Designing a minibinder against a MerR regulator from Phreatobacter

The target is a DNA-binding transcriptional regulator of the MerR family from Phreatobacter, possibly just one domain of it. The site is mostly helical, with a short loop and a mix of hydrophobic and charged side chains.

Target sequence: MMPRYRHPPRKTAVPAAAPQTASPEAASDPILISDLCSEYGVTARALRFYEENGLLRPRRKGNIRLYSQRDRDKVRLILLLRSAGFGVNDIVAHIAEGPGRDDPVRIALGPAQIKAKLDENRALLQTTEEAVTLLETWLSAVERGEPIP

Starting binder, 65 residues: PLSPEEREARRILRIARRFYDDVKARGPIQFAEVKRRFAAQFGPGEAQRLLFAFISAKDEAEASQ

Folding the sequences together gives this model.
Amino acid sequence: MMPRYRHPPRKTAVPAAAPQTASPEAASDPILISDLCSEYGVTARALRFYEENGLLRPRRKGNIRLYSQRDRDKVRLILLLRSAGFGVNDIVAHIAEGPGRDDPVRIALGPAQIKAKLDENRALLQTTEEAVTLLETWLSAVERGEPIP
Amino acid sequence: PLSPEEREARRILRIARRFYDDVKARGPIQFAEVKRRFAAQFGPGEAQRLLFAFISAKDEAEASQ
């Protein structure tokens, strides 16, 4: 499922000019942690937690984290994988990065991996449904003044 | 002073944190169900962003433990 919400880019420049790879690092287009928090509605602590788990590697200028456009796109993919039930520790294996800083990132999952995650989530749902059924039985008995079976 | 985007992000996060606090003690969390509940209460246009905020609130809380 793709989110419908997208922030406008910080820069309006058309990305047709690939030769700016000779330009300075991301300093001409840096993204701050507060920019990511504003864009995705997420906490700075969660972004730092993703960094601690090897999911993000922003550059540093003093005490300030500088995120690239690729880092920005990666945050979206991290959140999508989390939405699908992948744990933070599992996500590194499922984001494919190109060799260049401006190369696109993508989710890397094959059909077997997707099926396994689907089966895992269905098993958790079944366990919860069994507990709900038990509790409904108990509630009904108590509401009738009967002992819990 | 907060930009309009920053104010909206804080509003979204406040909603998501309240929802996380309400549900965290009730059993296993299924993100798809959380998203459906956000869509029902706030509309489908807001549901994905609220879910992202919910996930970040959960990850923040668990990182602090």

The binder's helix 3 makes most of the starting contacts, around the target's Gly41–Thr43 loop, Phe49, Tyr50 and the stretch from Leu79 to Ser83. All structures and outcomes here are computed predictions, and none has been measured in a lab.

Trial 1. F31Q lowers predicted affinity. The binder's Phe31, in helix 2, rests against target Arg82 and Ser83, and the glutamine variant cannot be placed reliably. A flexible amide probably covers that surface less well than a ring.

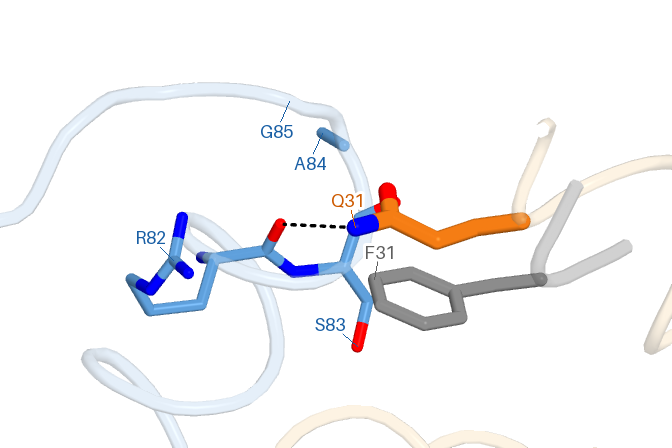
F31Q with the old side chain in gray, the new one in orange, and target residues including Arg82 and Ser83 in blue. Here and below, any dashes link polar atoms that lie close in one sampled model; the text goes by what most predictions agree on, which may be fewer bonds.

Trial 2. L13Y ranks below the baseline, the best design so far. Leu13 in binder helix 1 touches target Thr43, and with tyrosine the binding mode becomes uncertain. The rigid ring may fit poorly beside the loop.

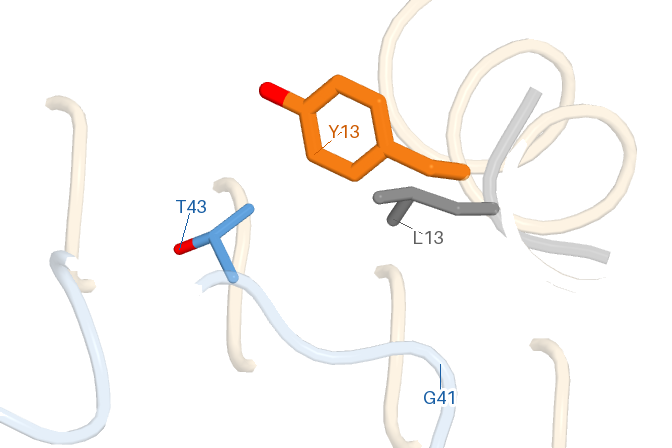
L13Y beside target Gly41 and Thr43.

Trial 3. S56L is computed to be strongly unfavorable. Ser56 in binder helix 3 sits against target Val42 and hydrogen bonds to the Thr43 backbone. Leucine cannot make that bond and needs more room, which likely explains why no dependable complex emerges.

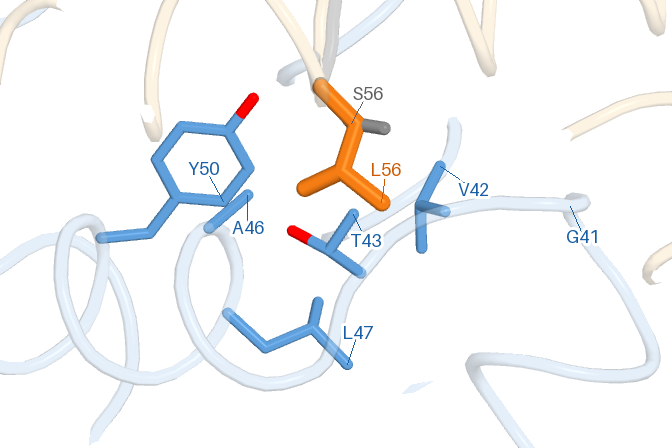
S56L overlaid on the earlier pose, with target Val42, Thr43, Ala46 and Tyr50.

Trial 4. With V34A, predicted affinity falls. Val34 in binder helix 2 has no consistent target contact, so contacts don't explain why the pose becomes uncertain. The smaller side chain might weaken the binder's own packing.

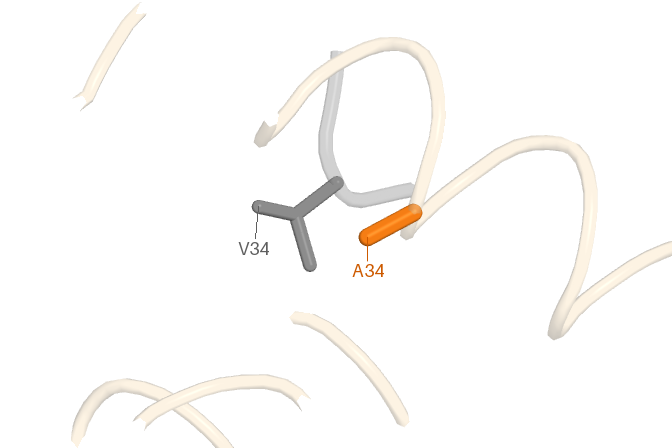
V34A overlaid on the earlier pose, with no target residue near enough to draw.

Trial 5. L13R ranks about level with the baseline. Arginine keeps leucine's contact with target Thr43, reaches Gly41 and hydrogen bonds to the Cys37 backbone, while binder helix 3 gains loop contacts. A flexible chain seems to fit where tyrosine does not, but the extra contacts bring no clear gain, and leucine stays.

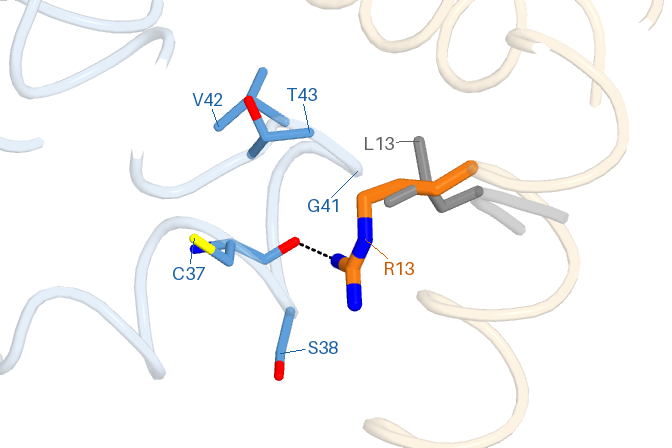
L13R with target Cys37, Gly41 and Thr43.

Trial 6. A9L raises predicted affinity. In binder helix 1, Ala9 touches only target Ser38, whereas leucine also reaches Cys37 and Gly41. Binder Leu13 now meets target Val42, binder Ala53 forms a backbone hydrogen bond with target Gly41, and binder Glu60 bonds to target Thr43. The larger side chain may help seat the binder on the loop. A9L joins the baseline.

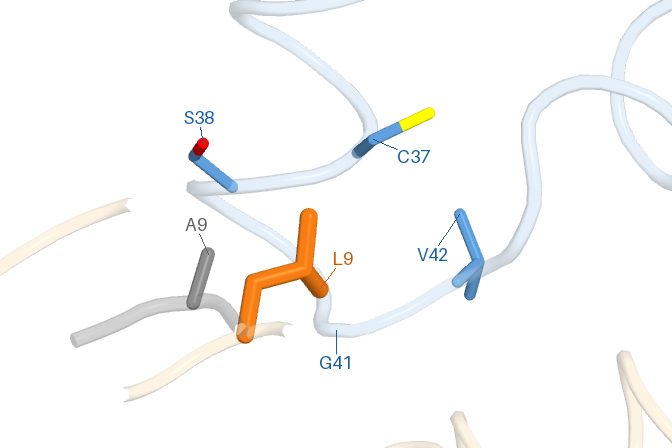
A9L with target Cys37, Ser38, Gly41 and Val42.

Trial 7. R49E ranks far lower. Arg49 in binder helix 3 donates a hydrogen bond to the backbone of target Ser38, and the variant has no convincing pose. Glutamate cannot donate that bond and may also be repelled by target Glu39.

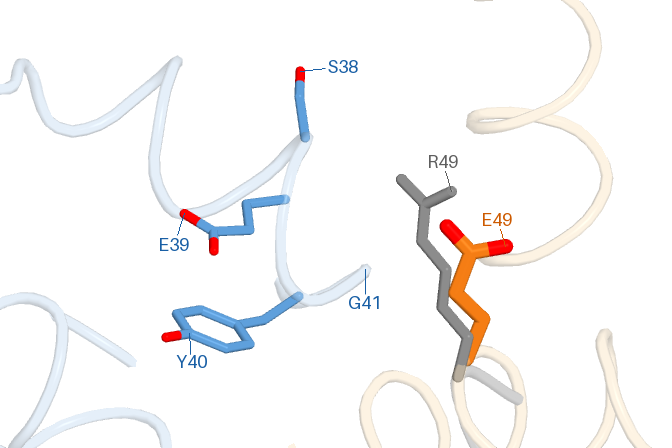
R49E overlaid on the earlier pose, with target Ser38 through Gly41.

Trial 8. E5Q plus R36Y leaves predicted affinity about unchanged. Binder position 5, in helix 1, only grazes target Ser38 either way, and position 36, in helix 2, has no lasting contact before or after. Binder Gln30 loses a hydrogen bond to target Thr128 at no evident net cost. The pair is set aside.

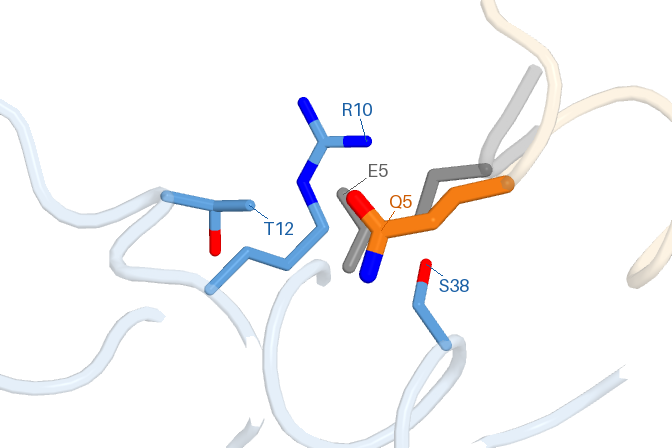
E5Q with target Arg10, Thr12 and Ser38.

Trial 9. E5Q, E6Q and A32V together are computed to be roughly neutral. Binder Gln5 brushes target Ser38 as glutamate does, and positions 6 (helix 1) and 32 (helix 2) still have no regular partner on the target. The baseline stands.

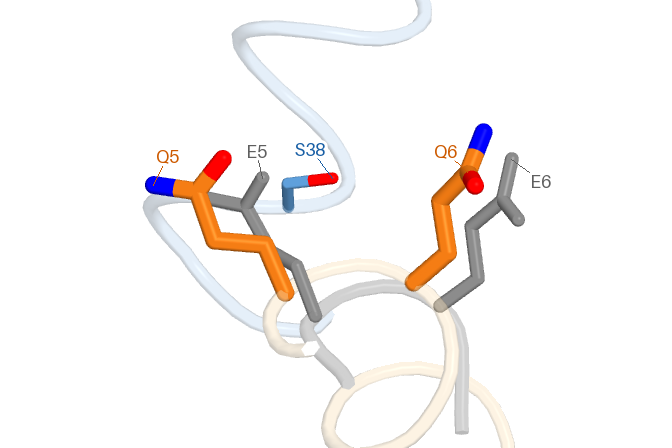
E5Q and E6Q with target Ser38.

Trial 10. A32V alone ranks about the same as the baseline. Neither alanine nor valine engages the target consistently here, so the added bulk presumably has nothing to act on. The swap is not kept.

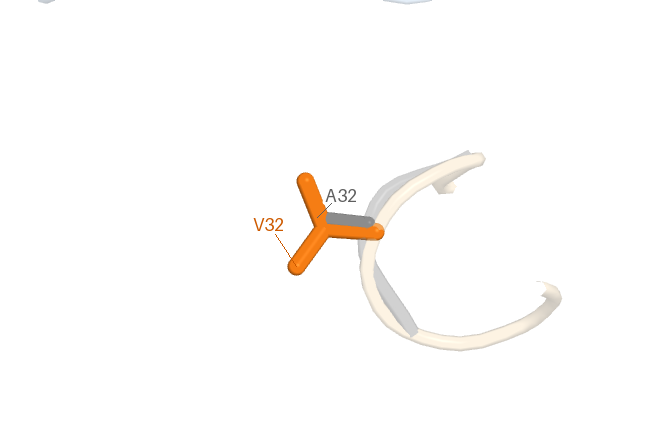
A32V, with no target residue near enough to draw.

Trial 11. F52W makes predicted affinity fall sharply. Phe52 in binder helix 3 nestles against target Tyr40, Leu79 and Leu80, and with tryptophan the complex is no longer well defined. This hydrophobic patch probably lacks room for the larger ring system.

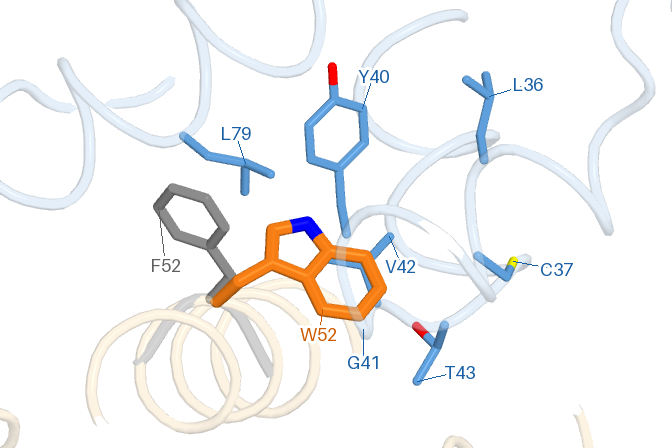
F52W overlaid on the earlier pose, with target Leu36, Tyr40, Val42 and Leu79.

Trial 12. E5Q alone ranks far below the baseline. Binder Glu5 only skims target Ser38, yet the variant has no trustworthy pose. The contacts don't explain this, and the same swap is tolerated in trials 8 and 9.

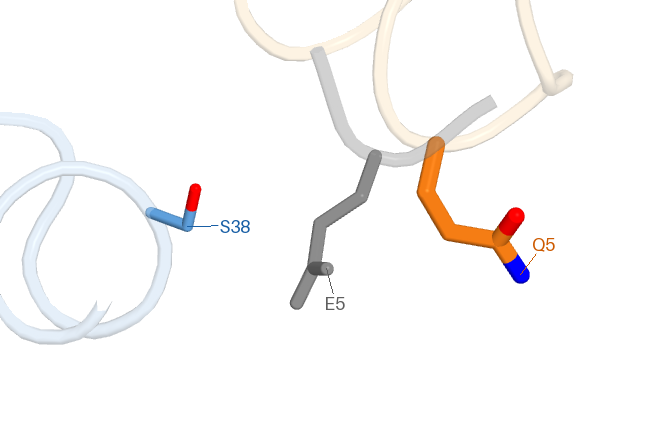
E5Q overlaid on the earlier pose, with target Ser38.

Trial 13. The combination of E5Q, A32V and K35Y is computed to be favorable. Binder Val32 now lies against target Leu125, a hydrophobic contact that alanine lacks. Binder Gln5 still only grazes target Ser38, and position 35 in helix 2 has no stable contact as lysine or tyrosine. K35Y is the new ingredient, but it is not tested alone, so the credit belongs to the set. All three enter the baseline.

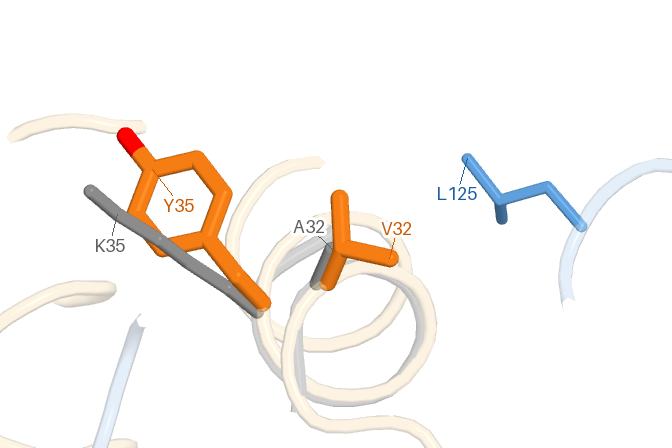
A32V and K35Y with target Leu125, the old binder overlaid on the new pose.

Trial 14. With R36Y, predicted affinity rises. In this baseline binder Arg36 already touches target Leu125, and tyrosine keeps that contact, probably offering the leucine a better nonpolar face. Binder Val32 gains target Leu124 and binder Glu33 hydrogen bonds to target Thr128, though binder Phe52 loses target Tyr40. The contrast with trial 8 suggests that the ring helps once this part of helix 2 meets the target. The swap is kept.

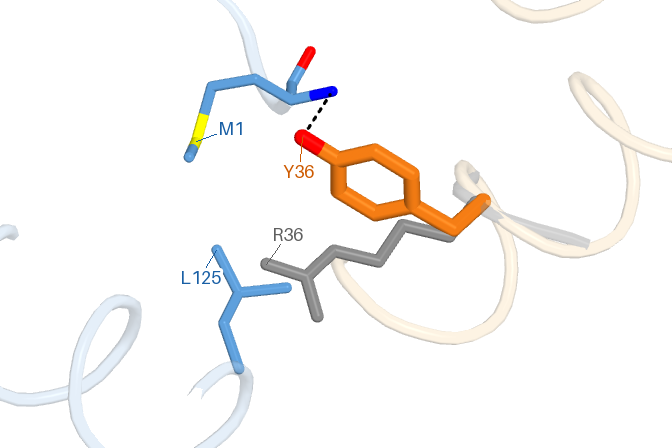
R36Y with target Met1 and Leu125, the old binder overlaid on the new pose.

Trial 15. L9A with V34I ranks higher. Back as alanine, binder position 9 trades target Cys37 and Gly41 for Ser38. Binder Gln5 also settles against Ser38, and binder Ala53 loses its backbone bond to target Gly41. Ile34, like valine, has no consistent target contact and might improve the binder's internal packing, which would fit the loss with V34A. Neither swap is isolated, but leucine at position 9 is evidently dispensable in this combination. Both carry forward.

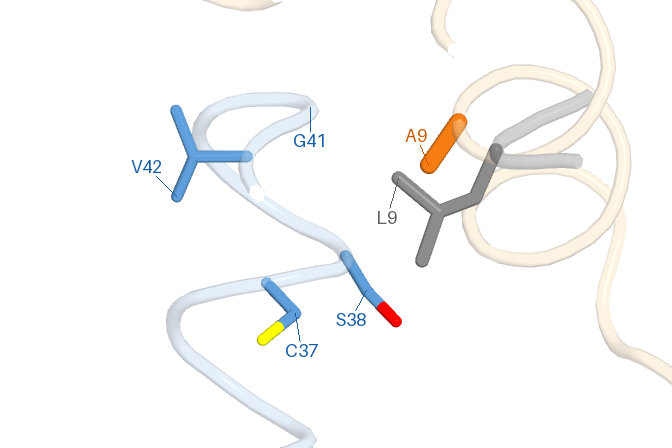
L9A with target Cys37, Ser38, Gly41 and Val42.

Trial 16. S56D is computed to be highly unfavorable. Binder Ser56 still touches target Val42 and bonds to the Thr43 backbone, while aspartate leaves the pose unresolved. Since leucine also fares badly, the spot probably needs a small, neutral hydrogen-bonding group. Serine stays.

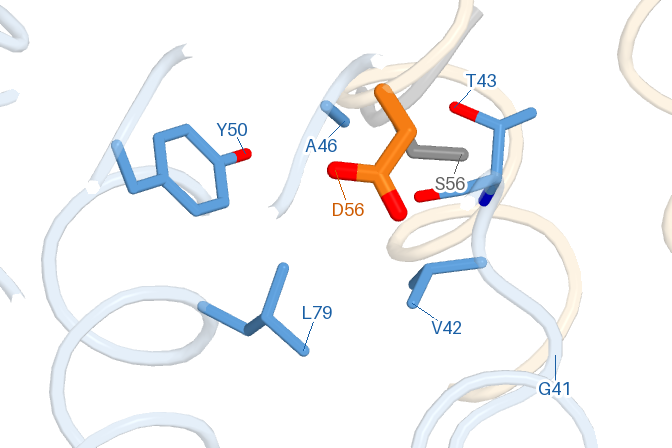
S56D overlaid on the earlier pose, with target Val42, Thr43, Ala46 and Tyr50.

The best design comes from trial 15 and carries E5Q, A32V, V34I, K35Y and R36Y. It ranks far above the start, and its interface is predicted with confidence.

Final sequence: PLSPQEREARRILRIARRFYDDVKARGPIQFVEIYYRFAAQFGPGEAQRLLFAFISAKDEAEASQ

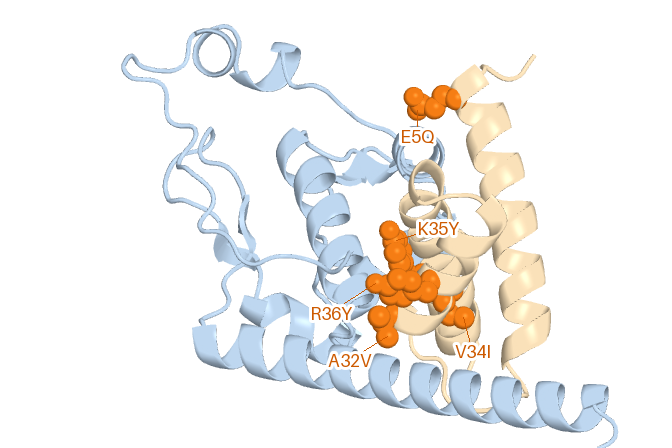
The final complex, with the target in pale blue, the binder in pale orange and side chains that differ from the start as orange spheres.

The predictions favor a binder anchored by helix 3: arginine at 49 to bond to the target backbone at Ser38 or Glu39, phenylalanine at 52 against target Leu79 and Leu80, and serine at 56 against the loop. Binder Ile55, Asp59 and Glu60 add packing, hydrogen bonds and an Asp59 salt bridge to target Arg82, though no swap tests them.

In binder helix 2, they favor phenylalanine at 31 against target Arg82, with valine at 32 and tyrosine at 36 covering target Leu124 and Leu125. Those two pay off in a background that includes Gln5 and Tyr35, and a branched hydrophobic residue appears preferable at 34. Helix 1 allows some choice, with leucine or arginine at 13 and, depending on context, leucine or alanine at 9.

The predictions weigh most heavily against extra bulk or negative charge at binder position 56, tryptophan at 52, glutamate at 49 and E5Q made alone. They also disfavor glutamine at 31, tyrosine at 13 and alanine at 34.